Side-chain replacements in a minibinder against an HTH myb-type domain

The target is an HTH myb-type domain-containing protein from Glomeraceae.

Target sequence: MPQRSQRARKKKITCIFNLNSERIIIDYMERWASHGRQNRNPFVELSKIIPHSPKQIYQHWWNKLDPRLCLVSNEPFSNEEKGYIYSWVEDYLSSNKKTIPWKTLQSKMEEEFRRFRSRNDIKNIWYSRERRLARQAANILDPLLFGMDQPLQESN

Starting minibinder: MLTERERLKALFERGFDEYERELVENGKMSDIEAFDIIESFEDAMQDDDFDTAWERLQALMAQ

The two are predicted to dock like this:
């Protein structure tokens, strides 16, 4: 066990970033980019001054804070973008049956639509469709939805 | 007895601790590079693609 782990571990007591922490991340990443990215470990350094793990900060930056992002809250996915995701992932899975390469799809979508969507938002489009289809399939198999015979209450 | 998924997760957690120590002490891989690999590992684990998950873990440890 590394000796440093017990002292260096900030408790990940919150998954929610407050505005002060977000401002610190944005300011740091702007300075980091402006000074030639000299520090190779910006998320580790940020984790020393805000109450989040380096991994949490990495994820929050790339999914919410990067100024290049086209956020769903500002511009919902178009039907064309959704259709592209569905077709691309369906084709990928039918051929390979492997882990979906979300970073590759992100790049292909940026190239096609000239909008930079976060990987998490792209994943959500796919998995929300999968959840919806599973729910619709369950509703079709529900005997009440098929109009099948009501349960008999005849034994008594 | 641990399943393959439980074993890979345990190895990942142990390797991440070692990687964090290396970031602080030796600086062999940037945290950006490491977290891209970690995200890919997690995606593979979600899909039960243990061959890919193992390859990603090995890439993280090979530096």
């Amino acid at each position: 066990m590394p000796q440093r782990s017990q002292r260096a571990r900030k408790k990940k007591i919150t998954c929610i970033f407050n505005l002060n922490s977000e401002r610190i991340i944005i300011d740091y990443m702007e300075r980091w980019a402006s000074h030639g990215r000299q520090n190779r470990n910006p998320f580790v350094e940020l984790s020393k001054i805000i109450p989040h793990s380096p991994k949490q900060i990495y994820q929050h930056w790339w999914n919410k804070l990067d100024p290049r992002l086209c956020l769903v809250s500002n511009e919902p996915f178009s039907n064309e973008e959704k259709g592209y995701i569905y077709s691309w992932v369906e084709d990928y899975l039918s051929s390979n049956k492997k882990t979906i390469p979300w970073k590759t799809l992100q790049s292909k979508m940026e190239e096609e639509f000239r909008r930079f969507r976060s990987r998490n938002d792209i994943k959500n489009i796919w998995y929300s469709r999968e959840r919806r289809l599973a729910r619709q399939a369950a509703n079709i198999l529900d005997p009440l939805l098929f109009g099948m015979d009501q349960p008999l209450q005849e034994s008594n | 007895m641990l399943t393959e998924r439980e074993r890979l997760k345990a190895l990942f957690e142990r390797g991440f601790d070692e990687y964090e120590r290396e970031l602080v002490e030796n600086g062999k891989m940037s945290d950006i590079e490491a977290f891209d690999i970690i995200e890919s590992f997690e995606d593979a684990m979600q899909d039960d693609d243990f061959d890919t998950a193992w390859e990603r873990l090995q890439a993280l440890m090979a530096q």

Every structure and every effect on binding described here comes from computational prediction, and none from measurement.

The first mutant carries E20D, L23A, V24I and F35Y, and it is predicted to bind more tightly than the starting design. In the binder's second helix, shortening L23 to alanine gives up a contact with target N41, while the larger I24 reaches target V44. Binder R21 and E25 also come to rest against V44, and R21 hydrogen-bonds to target S47. In the third helix, Y35 lies against target P54, K55 and Y58, as the phenylalanine did, but no longer meets F43. Loop position 20 has no lasting contact before or after. Better coverage of the nonpolar V44 is a plausible source of the gain, although no single replacement can be credited. This mutant becomes the parent, the design on which further replacements are made and against which they are compared.

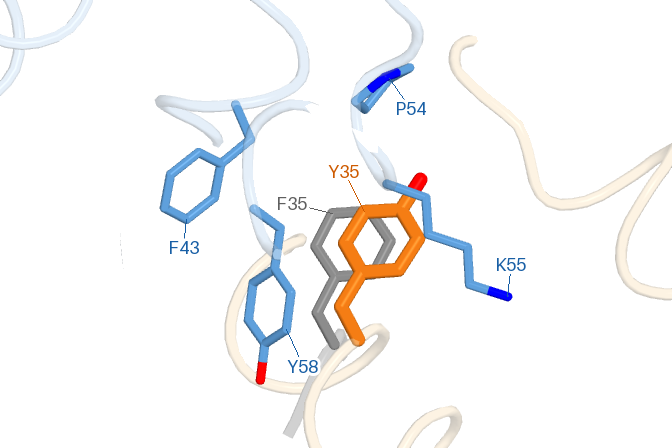
F35Y beside target F43, P54, K55 and Y58, with the old side chain gray, the new one orange and target residues blue. Throughout, dashed lines are the polar contacts of just the one model drawn; the text follows the consensus of the predictions, so the two can differ.

Next come E25D, Y35N, E39I and D43E. Predicted affinity falls sharply, and the binder cannot be placed reliably, so only the parent's contacts can guide us. There, binder E39 hydrogen-bonds to target Y58 and forms salt bridges with R119 and K123, none of which an isoleucine side chain can do. Asparagine at 35 removes the broad aromatic surface. The other replacements keep their charge but alter their reach, binder 25 toward target K48 and binder 43 toward target K123. The parent is kept.

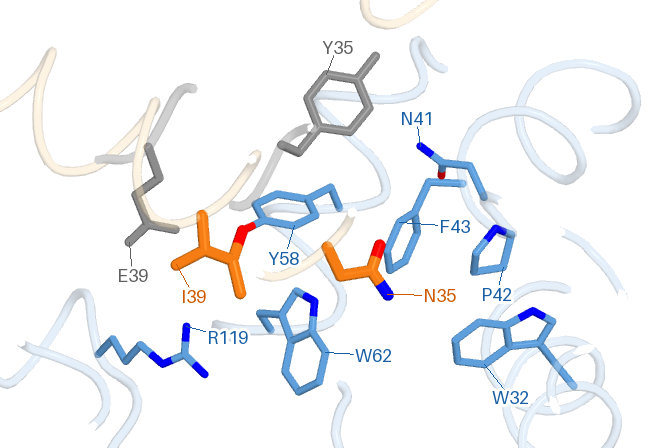
E39I and Y35N, with target residues including F43, Y58, W62 and R119.

With D20H, I24L, D31N and D36Y, predicted binding is much weaker, and no dependable complex emerges. In the parent, binder D31 accepts hydrogen bonds from the backbone of target F43 and V44. This is a classic role for aspartate, whose short, charged side chain suits exposed backbone NH groups. Binder D36 hydrogen-bonds to target Y58 and pairs with K103 and R119. Neutralizing both acids probably costs more than the changes at 20 and 24, and none of the four is retained.

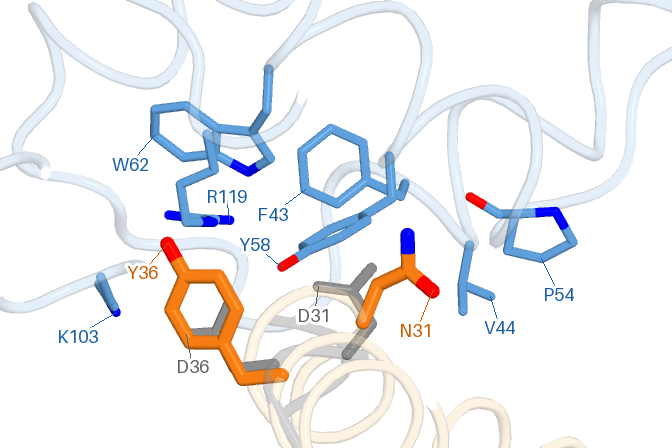
D36Y and D31N overlaid on the parent's pose, near target F43, V44, Y58, K103 and R119.

The combination D20R, I24E, D31E and E39Y is predicted to be strongly deleterious. The resulting pose is too uncertain to read, but the chemistry suggests several problems. Glutamate at 24 puts a charge where isoleucine covered target V44, glutamate at 31 lengthens a side chain fitted to the target backbone, and tyrosine at 39 has no charge to offer target R119 and K123. The parent stands.

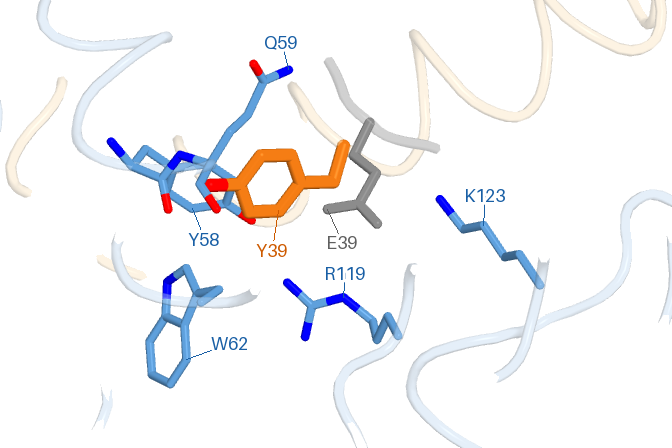
E39Y overlaid on the parent's pose, among target Y58, Q59, W62, R119 and K123.

K28I and D31R together are predicted to diminish binding greatly, leaving no trustworthy arrangement of the two chains. Binder K28, in the loop before the third helix, hydrogen-bonds to target R40 through its backbone, which isoleucine could in principle also do. D31R is the likelier problem, since it replaces a compact hydrogen-bond acceptor with a long, positive donor. Both are dropped.

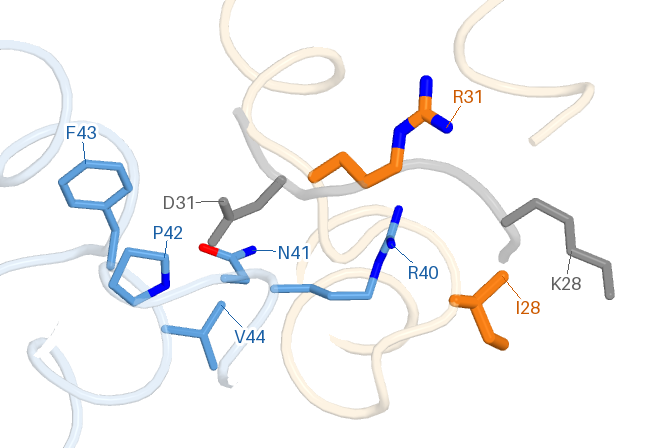
D31R and K28I beside the target stretch from R40 to V44.

A mutant with M29Q, Y35T, D36E and A44L is predicted to bind far more weakly and is set aside. Its placement is unreliable. In the parent, binder M29 meets target R40 through its backbone, so the other positions look more sensitive. Threonine cannot cover target P54, K55 and Y58 as a ring does, glutamate at 36 may misplace the charge facing target K103 and R119, and leucine may crowd the spot where binder A44 touches target T99.

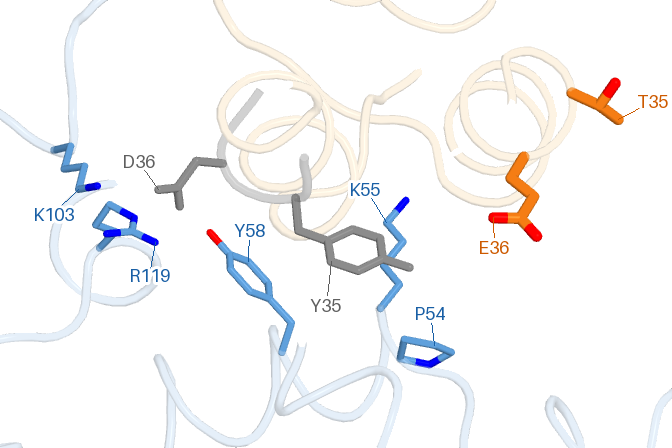
D36E and Y35T overlaid on the parent's pose, with target P54, K55, Y58, K103 and R119.

With A34I and Q46R, both in the third helix, predicted affinity rises. Binder position 34 makes no lasting contact with the target as either alanine or isoleucine. R46 rests against target Y127, as the glutamine did, and brings a positive charge close to target R131, which would ordinarily be unfavorable. Arginine may lie better along the aromatic ring, or isoleucine may steady the binder's own fold, but the contacts do not explain the gain. This mutant is the new parent.

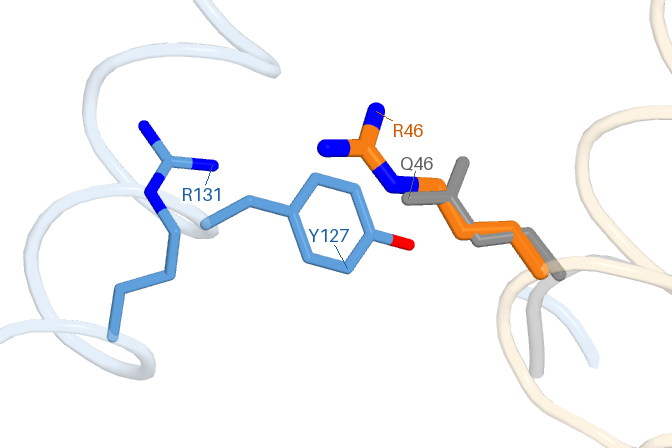
Q46R next to target Y127 and R131.

E18L with Y35W makes predicted binding much weaker. Binder W35 still lies against target P54, K55 and Y58, so its partners are unchanged. Binder E18, in a loop, only grazes target R4 and K10, and leucine makes no lasting contact there. The larger ring may fit less comfortably, or the acid may supply useful attraction at a distance, but these contacts leave so large a loss unexplained. The parent is unchanged.

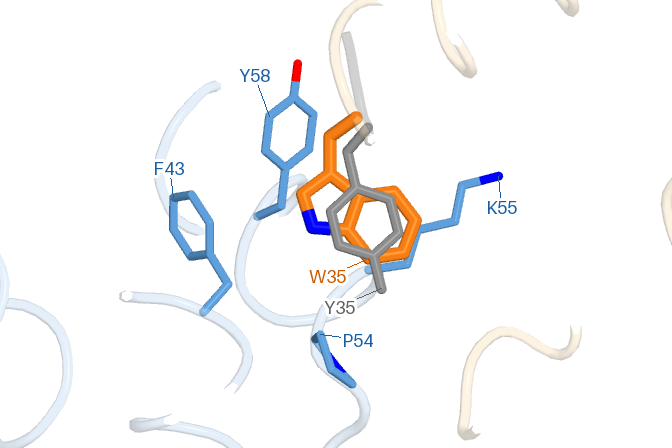
Y35W with target F43, P54, K55 and Y58.

Combining D17E, R21Q, D31R and D43N is predicted to be severely deleterious, and the complex is no longer well defined. Binder D17 has no steady partner, but the other residues do. R21 extends along target V44 and K48 and hydrogen-bonds to the backbone of S47, which the shorter glutamine may not reach. D43 rests on target W102 and pairs with K123, a salt bridge that asparagine cannot form. Arginine again displaces the aspartate at 31. Nothing is carried forward.

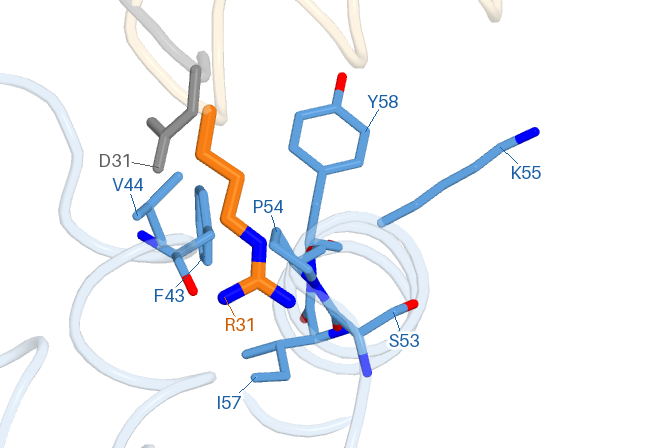
D31R overlaid on the parent's pose, with target residues including F43, V44, P54, K55 and Y58.

For D31E with Y35N, predicted affinity drops steeply, and the binder's position is again uncertain. These residues sit about one helical turn apart and cover neighboring parts of the target, 31 at N41, F43 and V44, and 35 at P54, K55 and Y58. The mutant has the same charge as the parent, which suggests that side-chain length and shape matter here too. Either replacement could be responsible, and both are discarded.

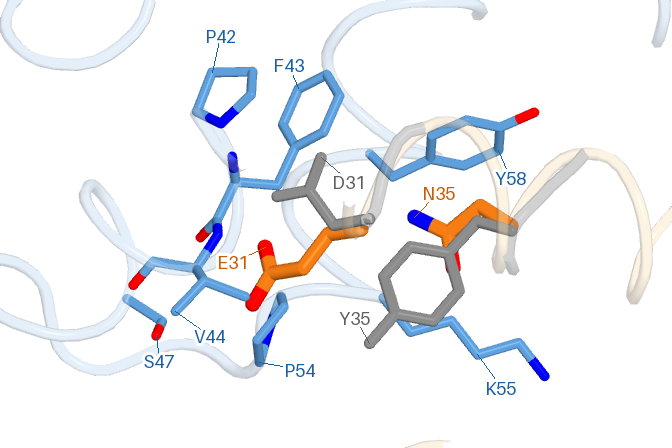
D31E and Y35N overlaid on the parent's pose, near target F43, V44, P54, K55 and Y58.

I32V and R46P yield a mutant predicted to bind much more weakly, with no credible binding geometry. Binder I32 fits against a hydrophobic patch formed by target W32, P42 and F43, and valine would fill it less fully. Proline at 46 removes the long side chain beside target Y127 and, lacking a backbone NH, is likely to distort the third helix. We stay with the parent.

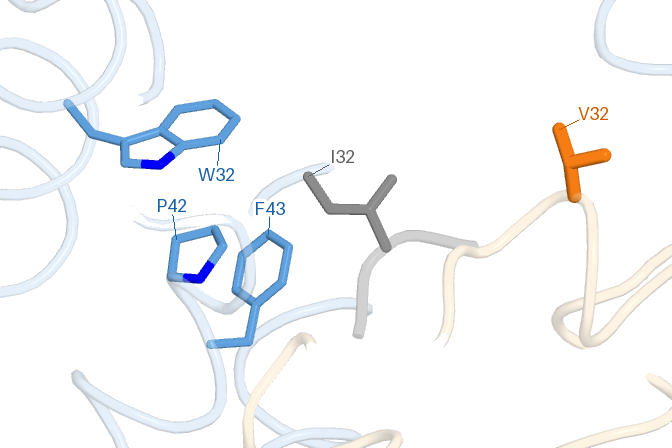
I32V overlaid on the parent's pose, facing target W32, P42 and F43.

The pair E18D and R21L is predicted to diminish binding substantially. The binder shifts on the target, and neither new residue makes a lasting contact. The contacts of binder R21 with target V44, S47 and K48 disappear. Binder E25, though unchanged, also leaves V44 and loses its salt bridge to K48. One reading is that R21 holds the second helix against the target, although E18D may contribute. The parent remains.

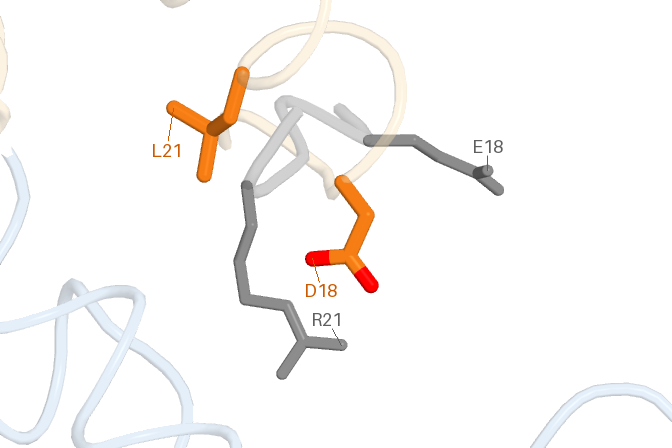
R21L and E18D, with the parent overlaid on the mutant's pose and no target residue close enough to draw.

After Y35F and R46G, predicted binding is far weaker, and the pose cannot be trusted. Phenylalanine at 35 lay against target P54, K55 and Y58 in the starting design, so that ring can be accommodated. Suspicion therefore falls on glycine, which has no side chain to lay against target Y127 and tends to destabilize helices. A role for the tyrosine hydroxyl cannot be excluded, and neither replacement is adopted.

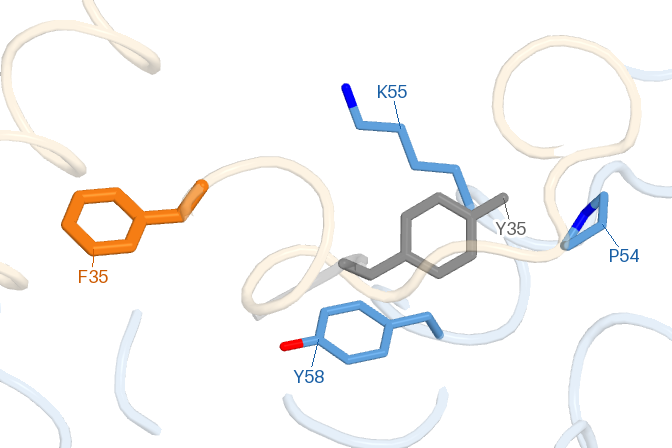
Y35F overlaid on the parent's pose, beside target P54, K55 and Y58.

When D31N is paired with E42W, predicted affinity falls a long way. Binder N31 keeps the hydrogen bonds to the backbone of target F43 and V44 and adds bonding with R40 and N41, but its neighbor I32 loses contact with target P42 and F43. Farther along the helix, binder E42 formed a salt bridge with target K55, which W42 only brushes. Extra hydrogen bonds apparently do not make up for the lost charges and hydrophobic contact. The parent is retained.

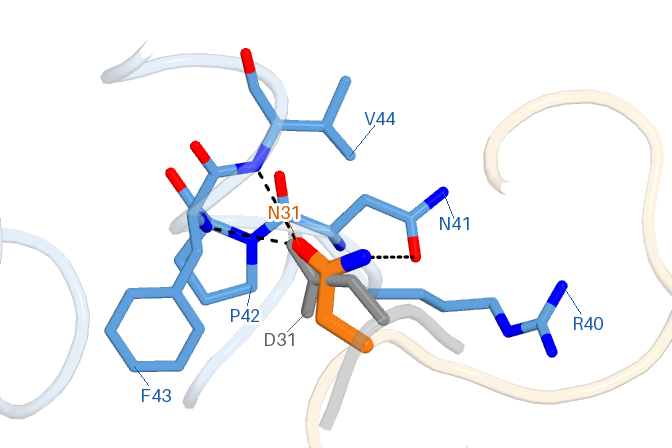
D31N with target R40, N41, P42, F43 and V44.

The set D17Y, R21E, A44N and R46H is predicted to weaken binding greatly, and it gives no reliable complex. R21E shortens the side chain that reaches the backbone of target S47 and turns its hydrogen-bond donor into an acceptor. Asparagine adds polar bulk beside target T99, and histidine may not lie against target Y127 as arginine does. Binder position 17 had no steady contact to lose. This set is not kept.

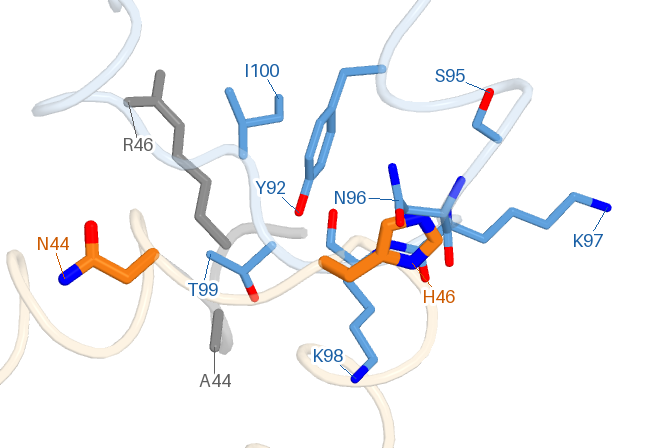
A44N and R46H overlaid on the parent's pose, with target residues including Y92, K98, T99 and I100.

A mutant carrying M29W, D31N, E42W and R46W is predicted to bind far more weakly, and its placement is doubtful. It repeats the D31N and E42W pair, which was already predicted to be costly. Further large rings, in the loop beside target R40 and in the helix beside target Y127, bring no rescue. The parent is kept.

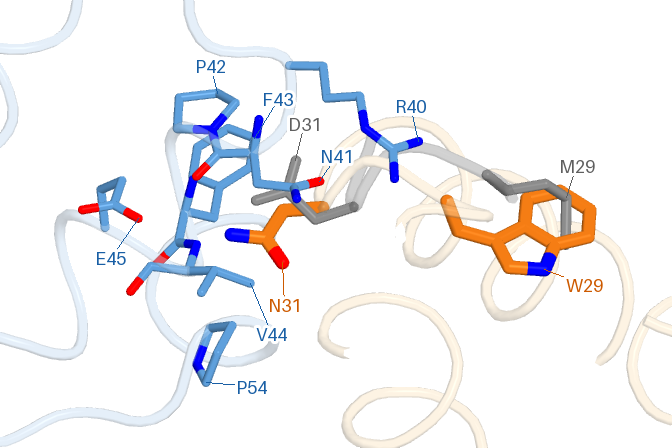
D31N and M29W overlaid on the parent's pose, near target R40 to E45 and P54.

The best design overall thus carries E20D, L23A, V24I and F35Y together with A34I and Q46R. It is predicted to bind much more tightly than the starting design, and its interface is modelled with confidence.

Final minibinder: MLTERERLKALFERGFDEYDREAIENGKMSDIEIYDIIESFEDAMRDDDFDTAWERLQALMAQ

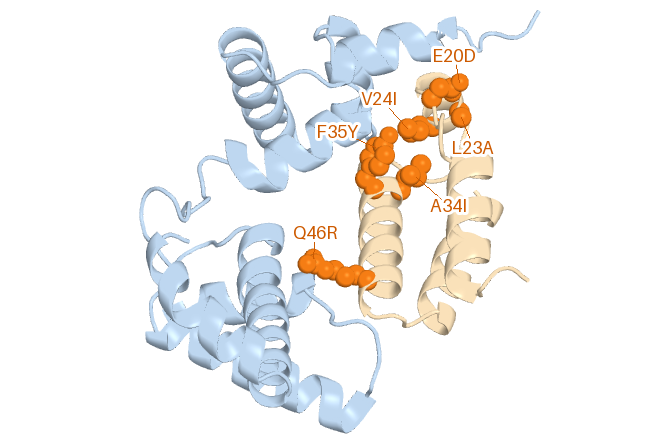
The final complex, with the target pale blue, the binder pale orange and side chains that differ from the start shown as orange spheres.

The predictions favor a binder whose third helix presents acids to the target's basic residues: D36 to K103, E39 to R119 and K123, E42 to K55, and D43 to K123. Binder D36 and E39 also hydrogen-bond to target Y58. At the start of that helix, they favor a short aspartate at 31 against the backbone of target F43 and V44, a hydrophobic isoleucine at 32 against target W32, P42 and F43, and a single aromatic ring at 35, tyrosine in the best design, against target P54, K55 and Y58.

Around this core, binder R21, I24 and E25 cover target V44, with R21 reaching S47 and E25 pairing with K48, while the backbone of binder residues 27 to 29 holds target R40. At the other end, the favored design has a small alanine at 44 and an aspartate at 49 beside target T99, with a long arginine at 46 and an aspartate at 47 beside target Y127.

The predictions argue against neutralizing the interface acids, replacing D31 or R21, putting a small polar residue or tryptophan at 35, and placing proline or glycine at 46. Because every mutant combines replacements, these preferences are inferences, best supported where different combinations point the same way, as they do at position 31.